The starting design was a 64-residue minibinder modelled against methylated-DNA–[protein]-cysteine S-methyltransferase from Idiomarinaceae, an enzyme family that repairs alkylated DNA. The target chain shown may be one domain of the full protein.

Target sequence: MYHLEFDTPLGHMVAMANEAHLTGLYYKDQKNVPDLSQSVVNHKHPVLVQTQSQLEEYFAGSRQKFSLPLRVKTTEFQQQVLSTLTKVRPGETLSYKCIAERIGRPKSVRAVANAVARNPFIIVIPCHRVIGIKGELRGFSAGVHRKRALINREQKLRGE

Starting design: MKFTKEEIEEAMRILRKVQKQHLKAVREDNGKNGESYFMPEPYKPELLPENAIKYLEMVRRLEQ

This is the structural model for those sequences.
Amino acid sequence: MYHLEFDTPLGHMVAMANEAHLTGLYYKDQKNVPDLSQSVVNHKHPVLVQTQSQLEEYFAGSRQKFSLPLRVKTTEFQQQVLSTLTKVRPGETLSYKCIAERIGRPKSVRAVANAVARNPFIIVIPCHRVIGIKGELRGFSAGVHRKRALINREQKLRGE
Amino acid sequence: MKFTKEEIEEAMRILRKVQKQHLKAVREDNGKNGESYFMPEPYKPELLPENAIKYLEMVRRLEQ
């Protein structure tokens, strides 16, 4: 397991990879960051380098979509939630209830919220675009201030 | 150009290998012993010399 740490305008991040896939992307101070004690820094890792490069482009405003080889073991339920998130475009939002309905589990809104909070690829899989039905931000593993900043940034780019 | 043709070609091979390994994992991981993986839409970027140069520039920056 390999990792790379880097700064962004919204704080310090860590990206994690195996030989060929991104397996995690987090703000270092967010909830649910994996233990890095068995991971080695690799400044030449092609997936980690591409991740940092694409995030730099995203924050500079020249990239809207990520092209990265993602792979992480999940439950089938979490896989369905994360896959639904991939379809939410920049400048758009989706409610927790709508996700539950789209995956055929309309009674599972609380479980959907937990799966959204456990997203292993912050920003790249857009959990920041999931909000309450009345526009409430609710919560975010990396803090509501980052959620608001990401949504506002993406809405500003859409208006251009 | 900051990089030799050999450096760019090696970076291209590195990036292509990742793409191949990803595509192989997508084909092989489905349905194996009840394990589930999140691997959204196949990673198939168009691989241009510009991508290899960007990779090399970032590696140089990180090696300082």

The binder met the target with two helices and a short strand between them. In the first helix, Ile14, Val18, Gln21 and His22 lay against the target's Ala20, His21, Pro46 and Pro69, and Asp29 formed a salt bridge with the target's Arg71. The strand, residues 35 to 38, paired with the target strand that holds Arg71, Val72 and Lys73. In the second helix, Tyr55, Met58 and Leu62 covered the target's Pro46, Val49 and Leu4, while Lys54, Arg61 and Glu63 formed salt bridges with the target's Glu57, Glu56 and Lys44. All substitutions below are in the binder. Both the structures and the effects described were computed from models of the interface; nothing was measured at the bench.

Tyr37Asp/Tyr43Ser: probably a worse binder, by prediction, so the working design stayed as it was. Tyr37, on the strand, had packed against the target's Arg71, Val72 and Lys73; Asp37 kept only Arg71, now through a salt bridge. Tyr43, in the loop that follows, had packed on the target's Ser67, Leu68 and Pro69 and hydrogen-bonded to Gln50, whereas Ser43 hardly reached Ser67. Asp29 also lost its salt bridge with Arg71. Plausibly, the new charge pair did not repay the loss of two aromatic side chains.

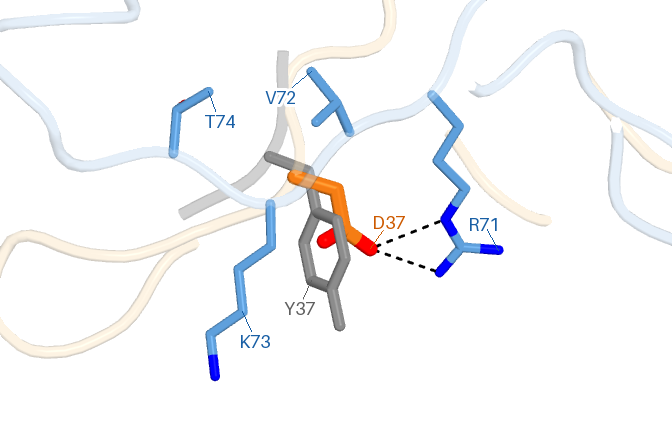
Tyr37Asp beside the target's Arg71, Val72, Lys73 and Thr74, with the old side chain in gray, the new one in orange and the target's residues in blue. Dashes in these pictures mark polar contacts in a single prediction; some don't hold up in repeat predictions, and the text doesn't count them.

For Asp29Glu/Tyr37Glu, the prediction was a binder likely looser than the working design, which was kept. Asp29, near the end of the first helix, had paired with the target's Arg71; Glu29 held no lasting contact. Glu37 took over a salt bridge with Arg71 and still packed on Lys73, but the tyrosine's contact with Val72 was gone. One reading is that a salt bridge merely changed hands while an aromatic surface was lost.

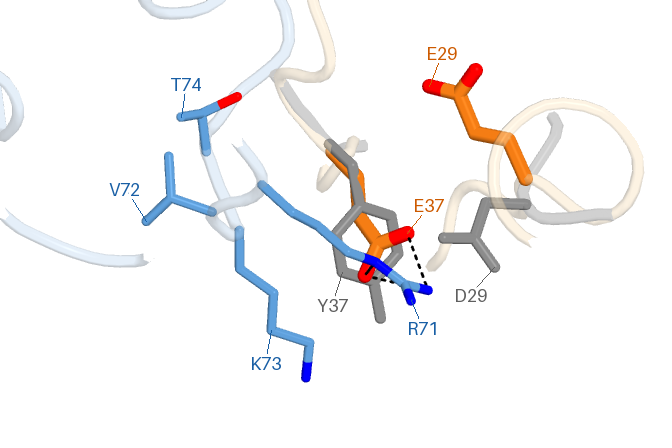
Tyr37Glu and Asp29Glu near the target's Arg71, Val72, Lys73 and Thr74.

What Tyr37Phe/Phe38Leu was predicted to do to binding was leave it about the same, and the working design was retained. Phe38 had packed on the target's Leu82, Thr86, Phe121 and Ile125 and shared a backbone hydrogen bond with Val72. In the new model Phe37 made that backbone bond and packed on Gln79, while Leu38 lay on Arg71. Ser36 lost its backbone pairing with Thr74. Both new side chains were still hydrophobic, which may be why the rearrangement cost little.

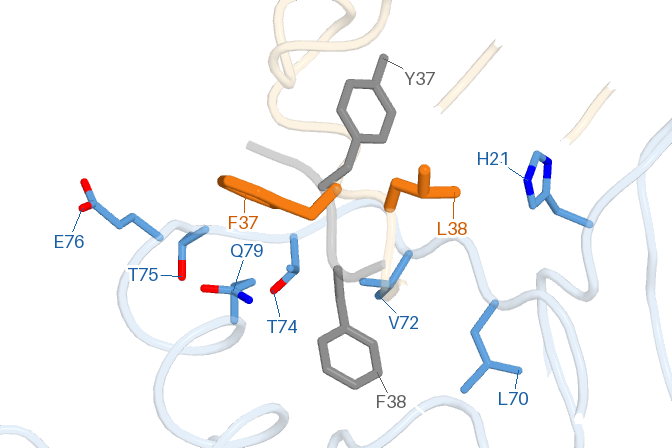
Tyr37Phe and Phe38Leu with the target's His21, Leu70, Val72, Thr74, Thr75, Glu76 and Gln79.

The Tyr55Arg/Glu63Ala design was compared with the working design, and its predicted binding was judged far worse; it was dropped. Both positions are in the second helix. Tyr55 had packed on the target's Pro46 and Val49, its side chain hydrogen-bonding to the backbone of Lys44, and Glu63 had formed a salt bridge with Lys44. The model could not place this variant reliably, so its new contacts are unknown. Charge offers a likely reason: a negative partner for Lys44 was removed and a positive side chain was added nearby.

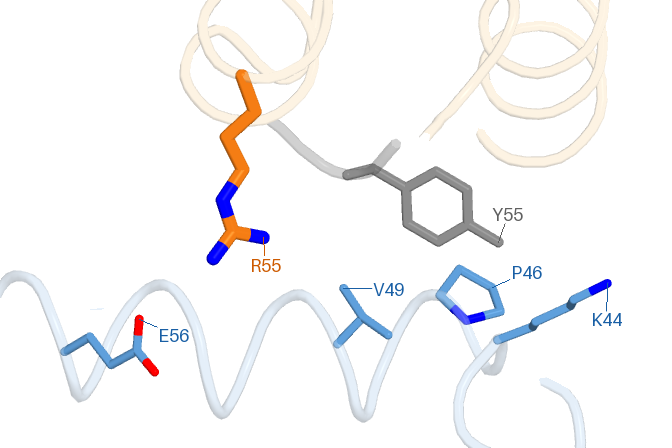
Tyr55Arg, laid onto the earlier design's pose, near the target's Lys44, Pro46, Val49 and Glu56.

Lys54Arg/Met58Phe: probably a worse binder, according to the model, and the working design stood. Arg54, at the second helix, kept the salt bridge with the target's Glu57. Phe58 kept the methionine's packing on Val49, Gln52 and Ser53 and added Glu56. Since contacts were held or gained, they do not explain the drop.

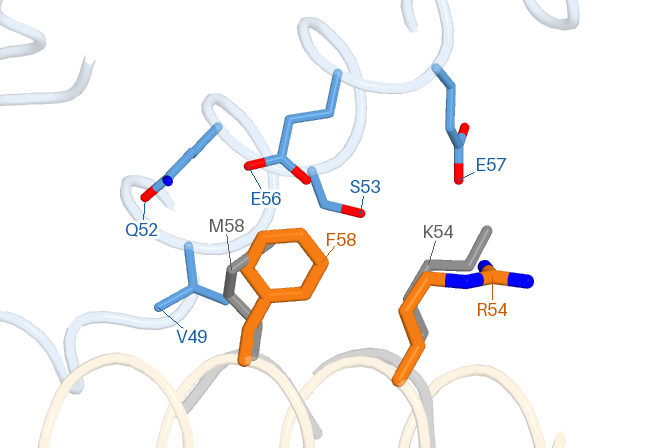
Met58Phe and Lys54Arg with the target's Val49, Gln52, Ser53, Glu56 and Glu57.

For His22Val/Leu62Ser, the prediction was a binder likely much looser than the working design, which remained in place. His22, in the first helix, had hydrogen-bonded to the target's His21 and packed on Pro69. Leu62, in the second, had packed on Leu4 and His43. No trustworthy placement emerged for the variant. A likely reason is that valine cannot offer a side-chain hydrogen bond, and serine is too small and polar to replace leucine's hydrophobic packing.

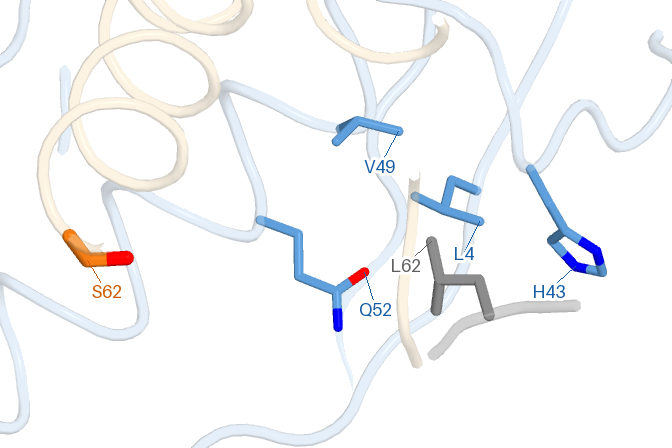
Leu62Ser, laid onto the earlier design's pose, near the target's Leu4, His43, Val49 and Gln52.

What Glu35Pro/Tyr37Met was predicted to do to binding was weaken it greatly, and the working design was unchanged. Glu35, at the start of the strand, had made a salt bridge with the target's Lys73; Pro35 only grazed Arg71. Met37 still packed on Arg71 and Val72, added Gln79, and formed a backbone hydrogen bond with Leu70. The lost charge opposite Lys73 is a probable contributor, though the two substitutions were not separated.

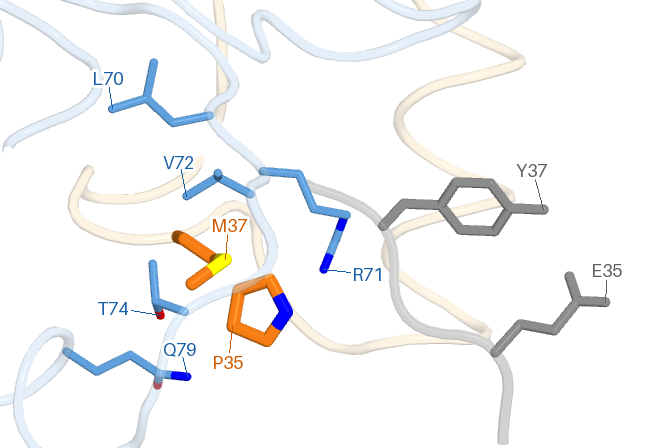
Tyr37Met and Glu35Pro, with the old binder laid onto the new pose, near the target's Leu70, Arg71, Val72, Thr74 and Gln79.

The His22Asn/Met39Tyr design was compared with the working design, and its predicted binding was judged worse; it was set aside. Asn22 kept the hydrogen bond to the target's His21 but lost Pro69. Tyr39, in the loop after the strand, packed on Arg71 just as Met39 had. Asparagine's smaller side chain, which covers less of the target than histidine, may account for part of the loss.

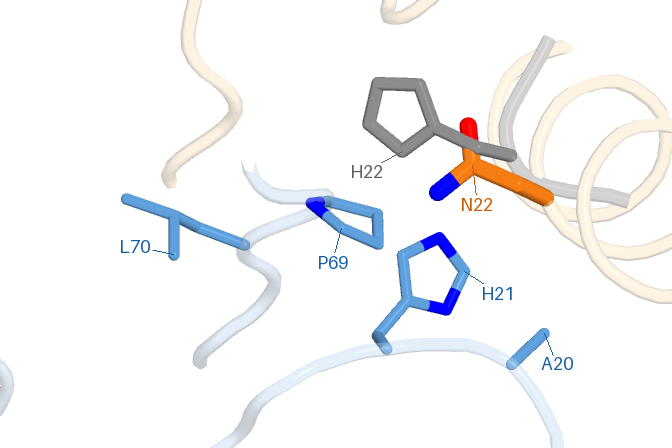
His22Asn with the target's Ala20, His21, Pro69 and Leu70.

Glu35Lys/Lys54Met: probably a far worse binder, by prediction, so the working design carried on. Glu35 had paired with the target's Lys73 and Lys54 with its Glu57. The variant could not be positioned with any certainty. The simplest inference is electrostatic: Lys35 would face a like charge at Lys73, and uncharged Met54 could not pair with Glu57.

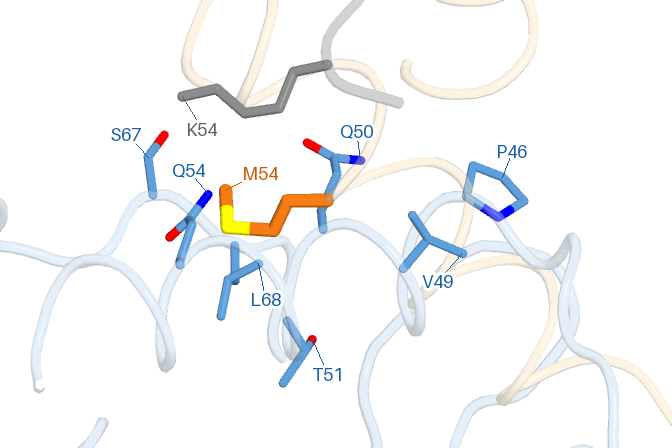
Lys54Met, laid onto the earlier design's pose, near the target's Pro46, Val49, Gln50, Thr51, Gln54, Ser67 and Leu68.

For Val18Met/Met58Leu, the prediction was a binder likely tighter than the working design, and both substitutions were carried forward. Val18, in the middle of the first helix, had packed on the target's Ala20 and Pro46; Met18 packed on Pro46, Val47 and Pro69. Leu58 touched the same Val49, Gln52 and Ser53 as the methionine before it. Methionine's greater length may have helped at position 18, but the pair was never split, so neither change can claim the gain.

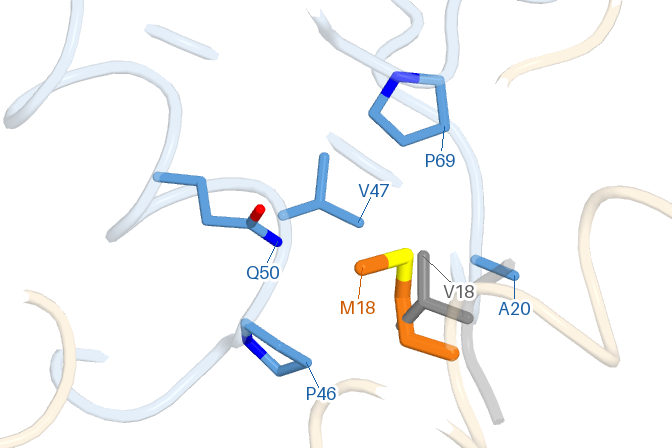
Val18Met with the target's Ala20, Pro46, Val47, Gln50 and Pro69.

What His22Ala/Met39Phe was predicted to do to binding was weaken it, and the newly updated working design was kept. Ala22 still packed on the target's His21 and Pro69, and touched Ala20, but its hydrogen bond to His21 now came from the backbone. Phe39 moved from Arg71 to Leu70. Elsewhere, Leu15 lost Gln50 and Met18 lost Pro69. Alanine's small size is a reasonable suspect, though Met39Phe came with it.

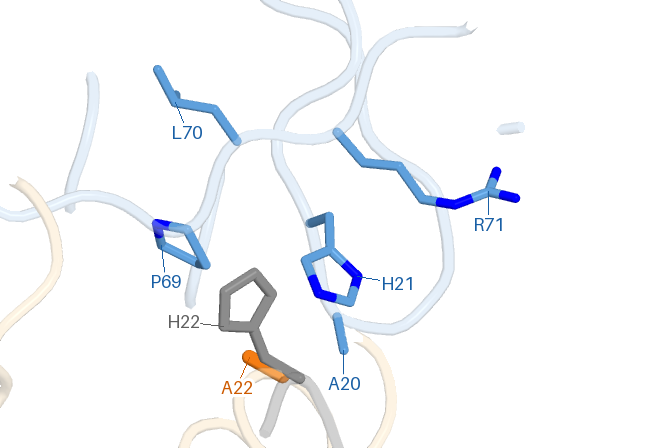
His22Ala with the target's Ala20, His21, Pro69, Leu70 and Arg71.

The Ala25Asp/Pro49Glu design was compared with the working design, and its predicted binding was judged better; both substitutions were carried forward. Ala25, in the first helix, had only skimmed the target's His21 and Arg71, while Asp25 packed on His21. Position 49, at the start of the second helix, had no lasting target contact before or after. Along the strand, Gly34 replaced Ser36 in backbone pairing with Thr74, and Glu35 gained a salt bridge with Arg71 as Asp29 lost its own. A polar side chain beside His21 may have helped, but the two substitutions were not tested apart.

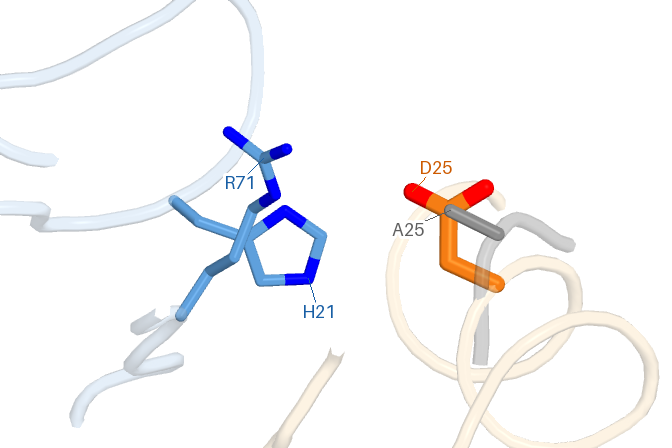
Ala25Asp with the target's His21 and Arg71.

Ser36Met/Met39Phe: probably a neutral change, by prediction, and the working design stayed. Ser36 now shared a backbone hydrogen bond with the target's Val72 and hydrogen-bonded to Thr74. Met36 kept the former and exchanged the latter for packing on Val72 and Gln79. Phe39 held Leu68 and Pro69 and added Ser67. The added hydrophobic packing may have offset the lost hydrogen bond.

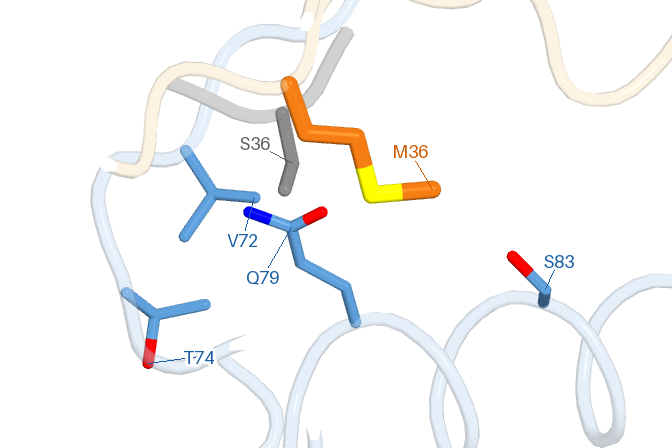
Ser36Met with the target's Val72, Thr74, Gln79 and Ser83.

For Tyr55Ile/Arg61Lys, the prediction was a binder likely looser than the working design, which was retained. Ile55 packed on the target's Val49 and Gln50 but lost Pro46, Lys44 and the hydrogen bond to Lys44's backbone. Lys61, also in the second helix, kept its positive charge yet no longer paired with Glu56. The missing salt bridge is a plausible part of the cost.

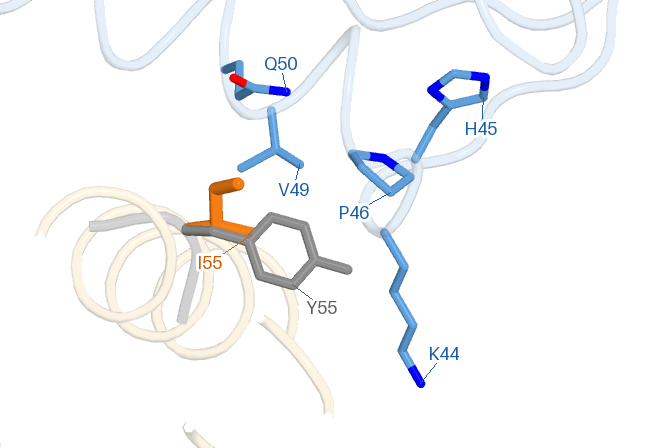
Tyr55Ile with the target's Lys44, His45, Pro46, Val49 and Gln50.

What Leu15Val/Glu35Asp was predicted to do to binding was weaken it greatly, so the working design went on unaltered. Leu15, in the first helix, had packed on the target's Gln50, which Val15 scarcely met. Glu35 had bridged both Arg71 and Lys73; Asp35 kept only Lys73. The binder also shifted on the target, and its backbone pairing changed. Both new side chains are shorter, which may explain the lost reach.

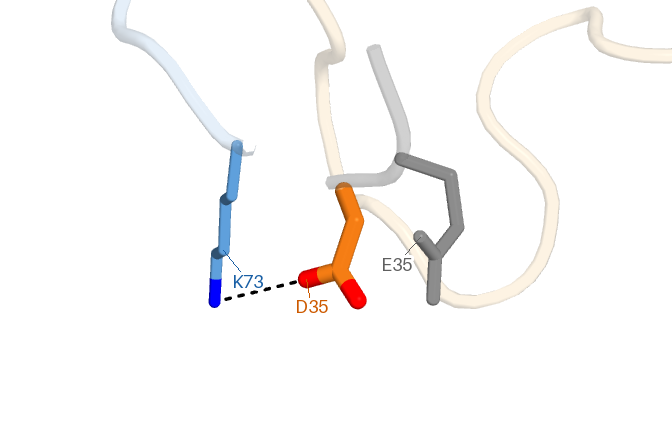
Glu35Asp, with the old binder laid onto the new pose, beside the target's Lys73.

The Asp25Asn/Phe38Ile design was compared with the working design, and its predicted binding was judged about equivalent; it was not adopted. Asn25 still packed on the target's His21. Ile38 kept the backbone hydrogen bond and packing at Leu70 but gave up Val72, Leu82 and Ser83. Position 25 stayed polar and position 38 hydrophobic, which may be what mattered.

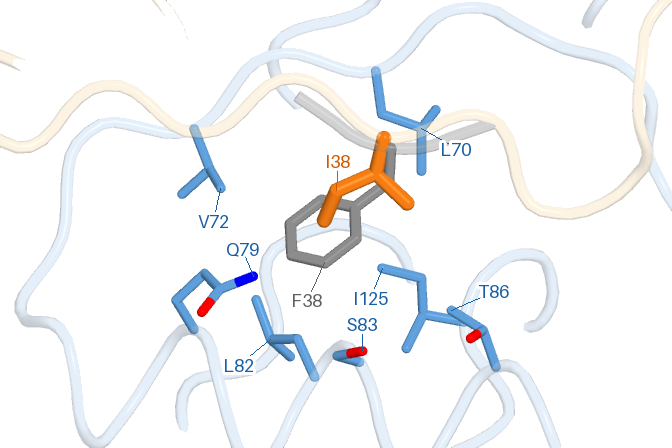
Phe38Ile with the target's Leu70, Val72, Gln79, Leu82, Ser83, Thr86 and Ile125.

Leu15Ala/Pro40Asp: probably a far worse binder, by prediction, and the working design was kept. Ala15 lost the target's Gln50 altogether. Pro40, in the loop after the strand, had packed on Leu70; Asp40 packed on Lys65 instead. Losing nonpolar bulk at both positions is a likely reason, with the shares unknown.

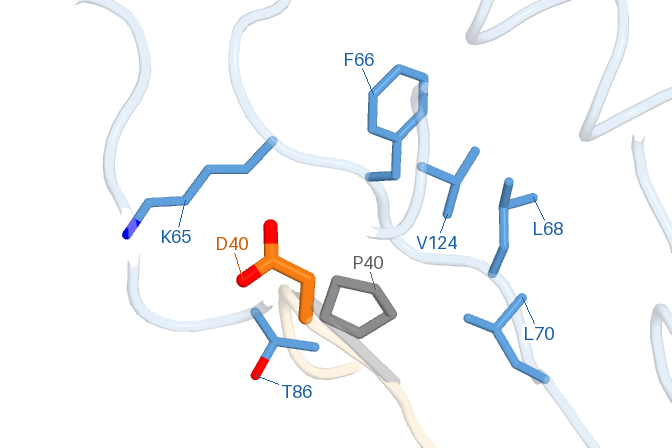
Pro40Asp with the target's Lys65, Phe66, Leu68, Leu70, Thr86 and Val124.

For Ser36Tyr/Tyr55Ser, the prediction was a binder likely on par with the working design, which held its place. Tyr36 kept the backbone bond with the target's Val72 and packed on Thr74, Thr75, Glu76 and Gln79. Ser55 lost the tyrosine's contacts with Lys44, Pro46 and Val49, keeping just a hydrogen bond to Gln50. An aromatic side chain gained on the strand may have balanced the one lost from the helix.

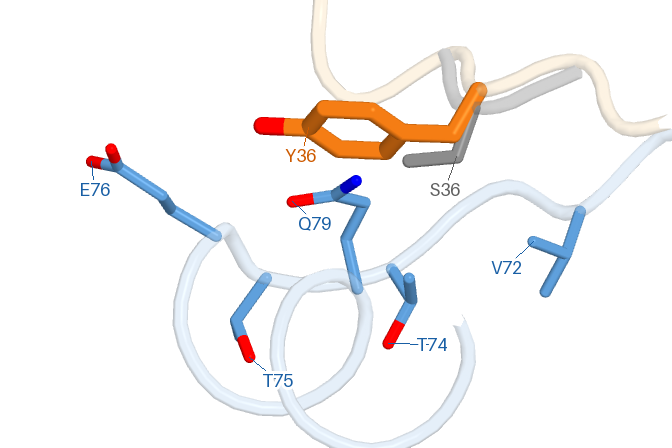
Ser36Tyr with the target's Val72, Thr74, Thr75, Glu76 and Gln79.

What Phe38Tyr/Glu41Asp was predicted to do to binding was weaken it greatly, and the working design was left intact. Tyr38 merely brushed the target's Leu70, losing Val72, Leu82 and Ser83. Glu41, in the loop after the strand, had packed on Lys65, Phe66 and Ser67 with backbone hydrogen bonds to the last two; Asp41 retained only a slight touch on Ser67. Tyrosine's polar hydroxyl may suit this hydrophobic site poorly, but Glu41Asp could equally be to blame.

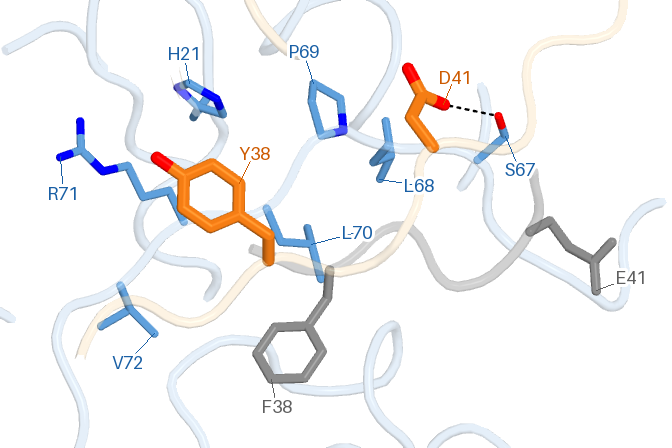
Phe38Tyr and Glu41Asp with the target's His21, Ser67, Leu68, Pro69, Leu70, Arg71 and Val72.

The best design overall was therefore the working design carrying Val18Met, Met58Leu, Ala25Asp and Pro49Glu, predicted to bind far better than the starting design.

Final design: MKFTKEEIEEAMRILRKMQKQHLKDVREDNGKNGESYFMPEPYKPELLEENAIKYLELVRRLEQ

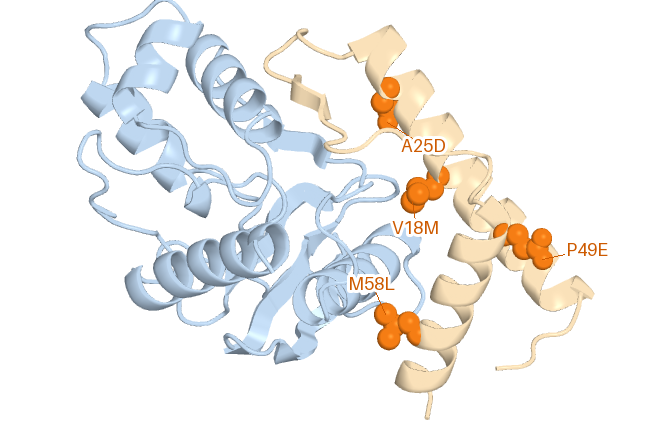
The whole final complex, with the target in pale blue, the binder in pale orange and the side chains that differ from the start as orange spheres.

Taken together, the predictions favor a binder that matches this target's mix of hydrophobic and charged patches. In the first helix, they favor a long hydrophobic side chain at position 18, against the target's Pro46, Val47 and Pro69, and leucine at 15; both smaller replacements there came with large predicted losses, though always beside another change. Histidine at 22 is worth keeping, since valine, asparagine and alanine all appeared in weaker designs. Position 25 accepts a polar side chain near the target's His21, charged or not.

On the strand, glutamate at 35 suits the target's Arg71 and Lys73; proline, lysine and aspartate all accompanied large losses. Position 37 seems to want an aromatic side chain rather than an acid, and 38 a hydrophobic one, with leucine and isoleucine tolerated. Position 36 is more forgiving. Just beyond, proline at 40 and glutamate at 41 are safer left alone.

In the second helix, the predictions favor leucine at 58 and 62 for packing, and Lys54, Arg61 and Glu63 for pairing with the target's Glu57, Glu56 and Lys44. Tyrosine at 55 makes useful contacts, but serine there was tolerated alongside Ser36Tyr, so its importance is unsettled. The main things to avoid are like charges facing each other, shortened side chains where reach matters, and polar groups in hydrophobic contacts. Because substitutions were made in pairs, each of these lessons is a lead to test one change at a time.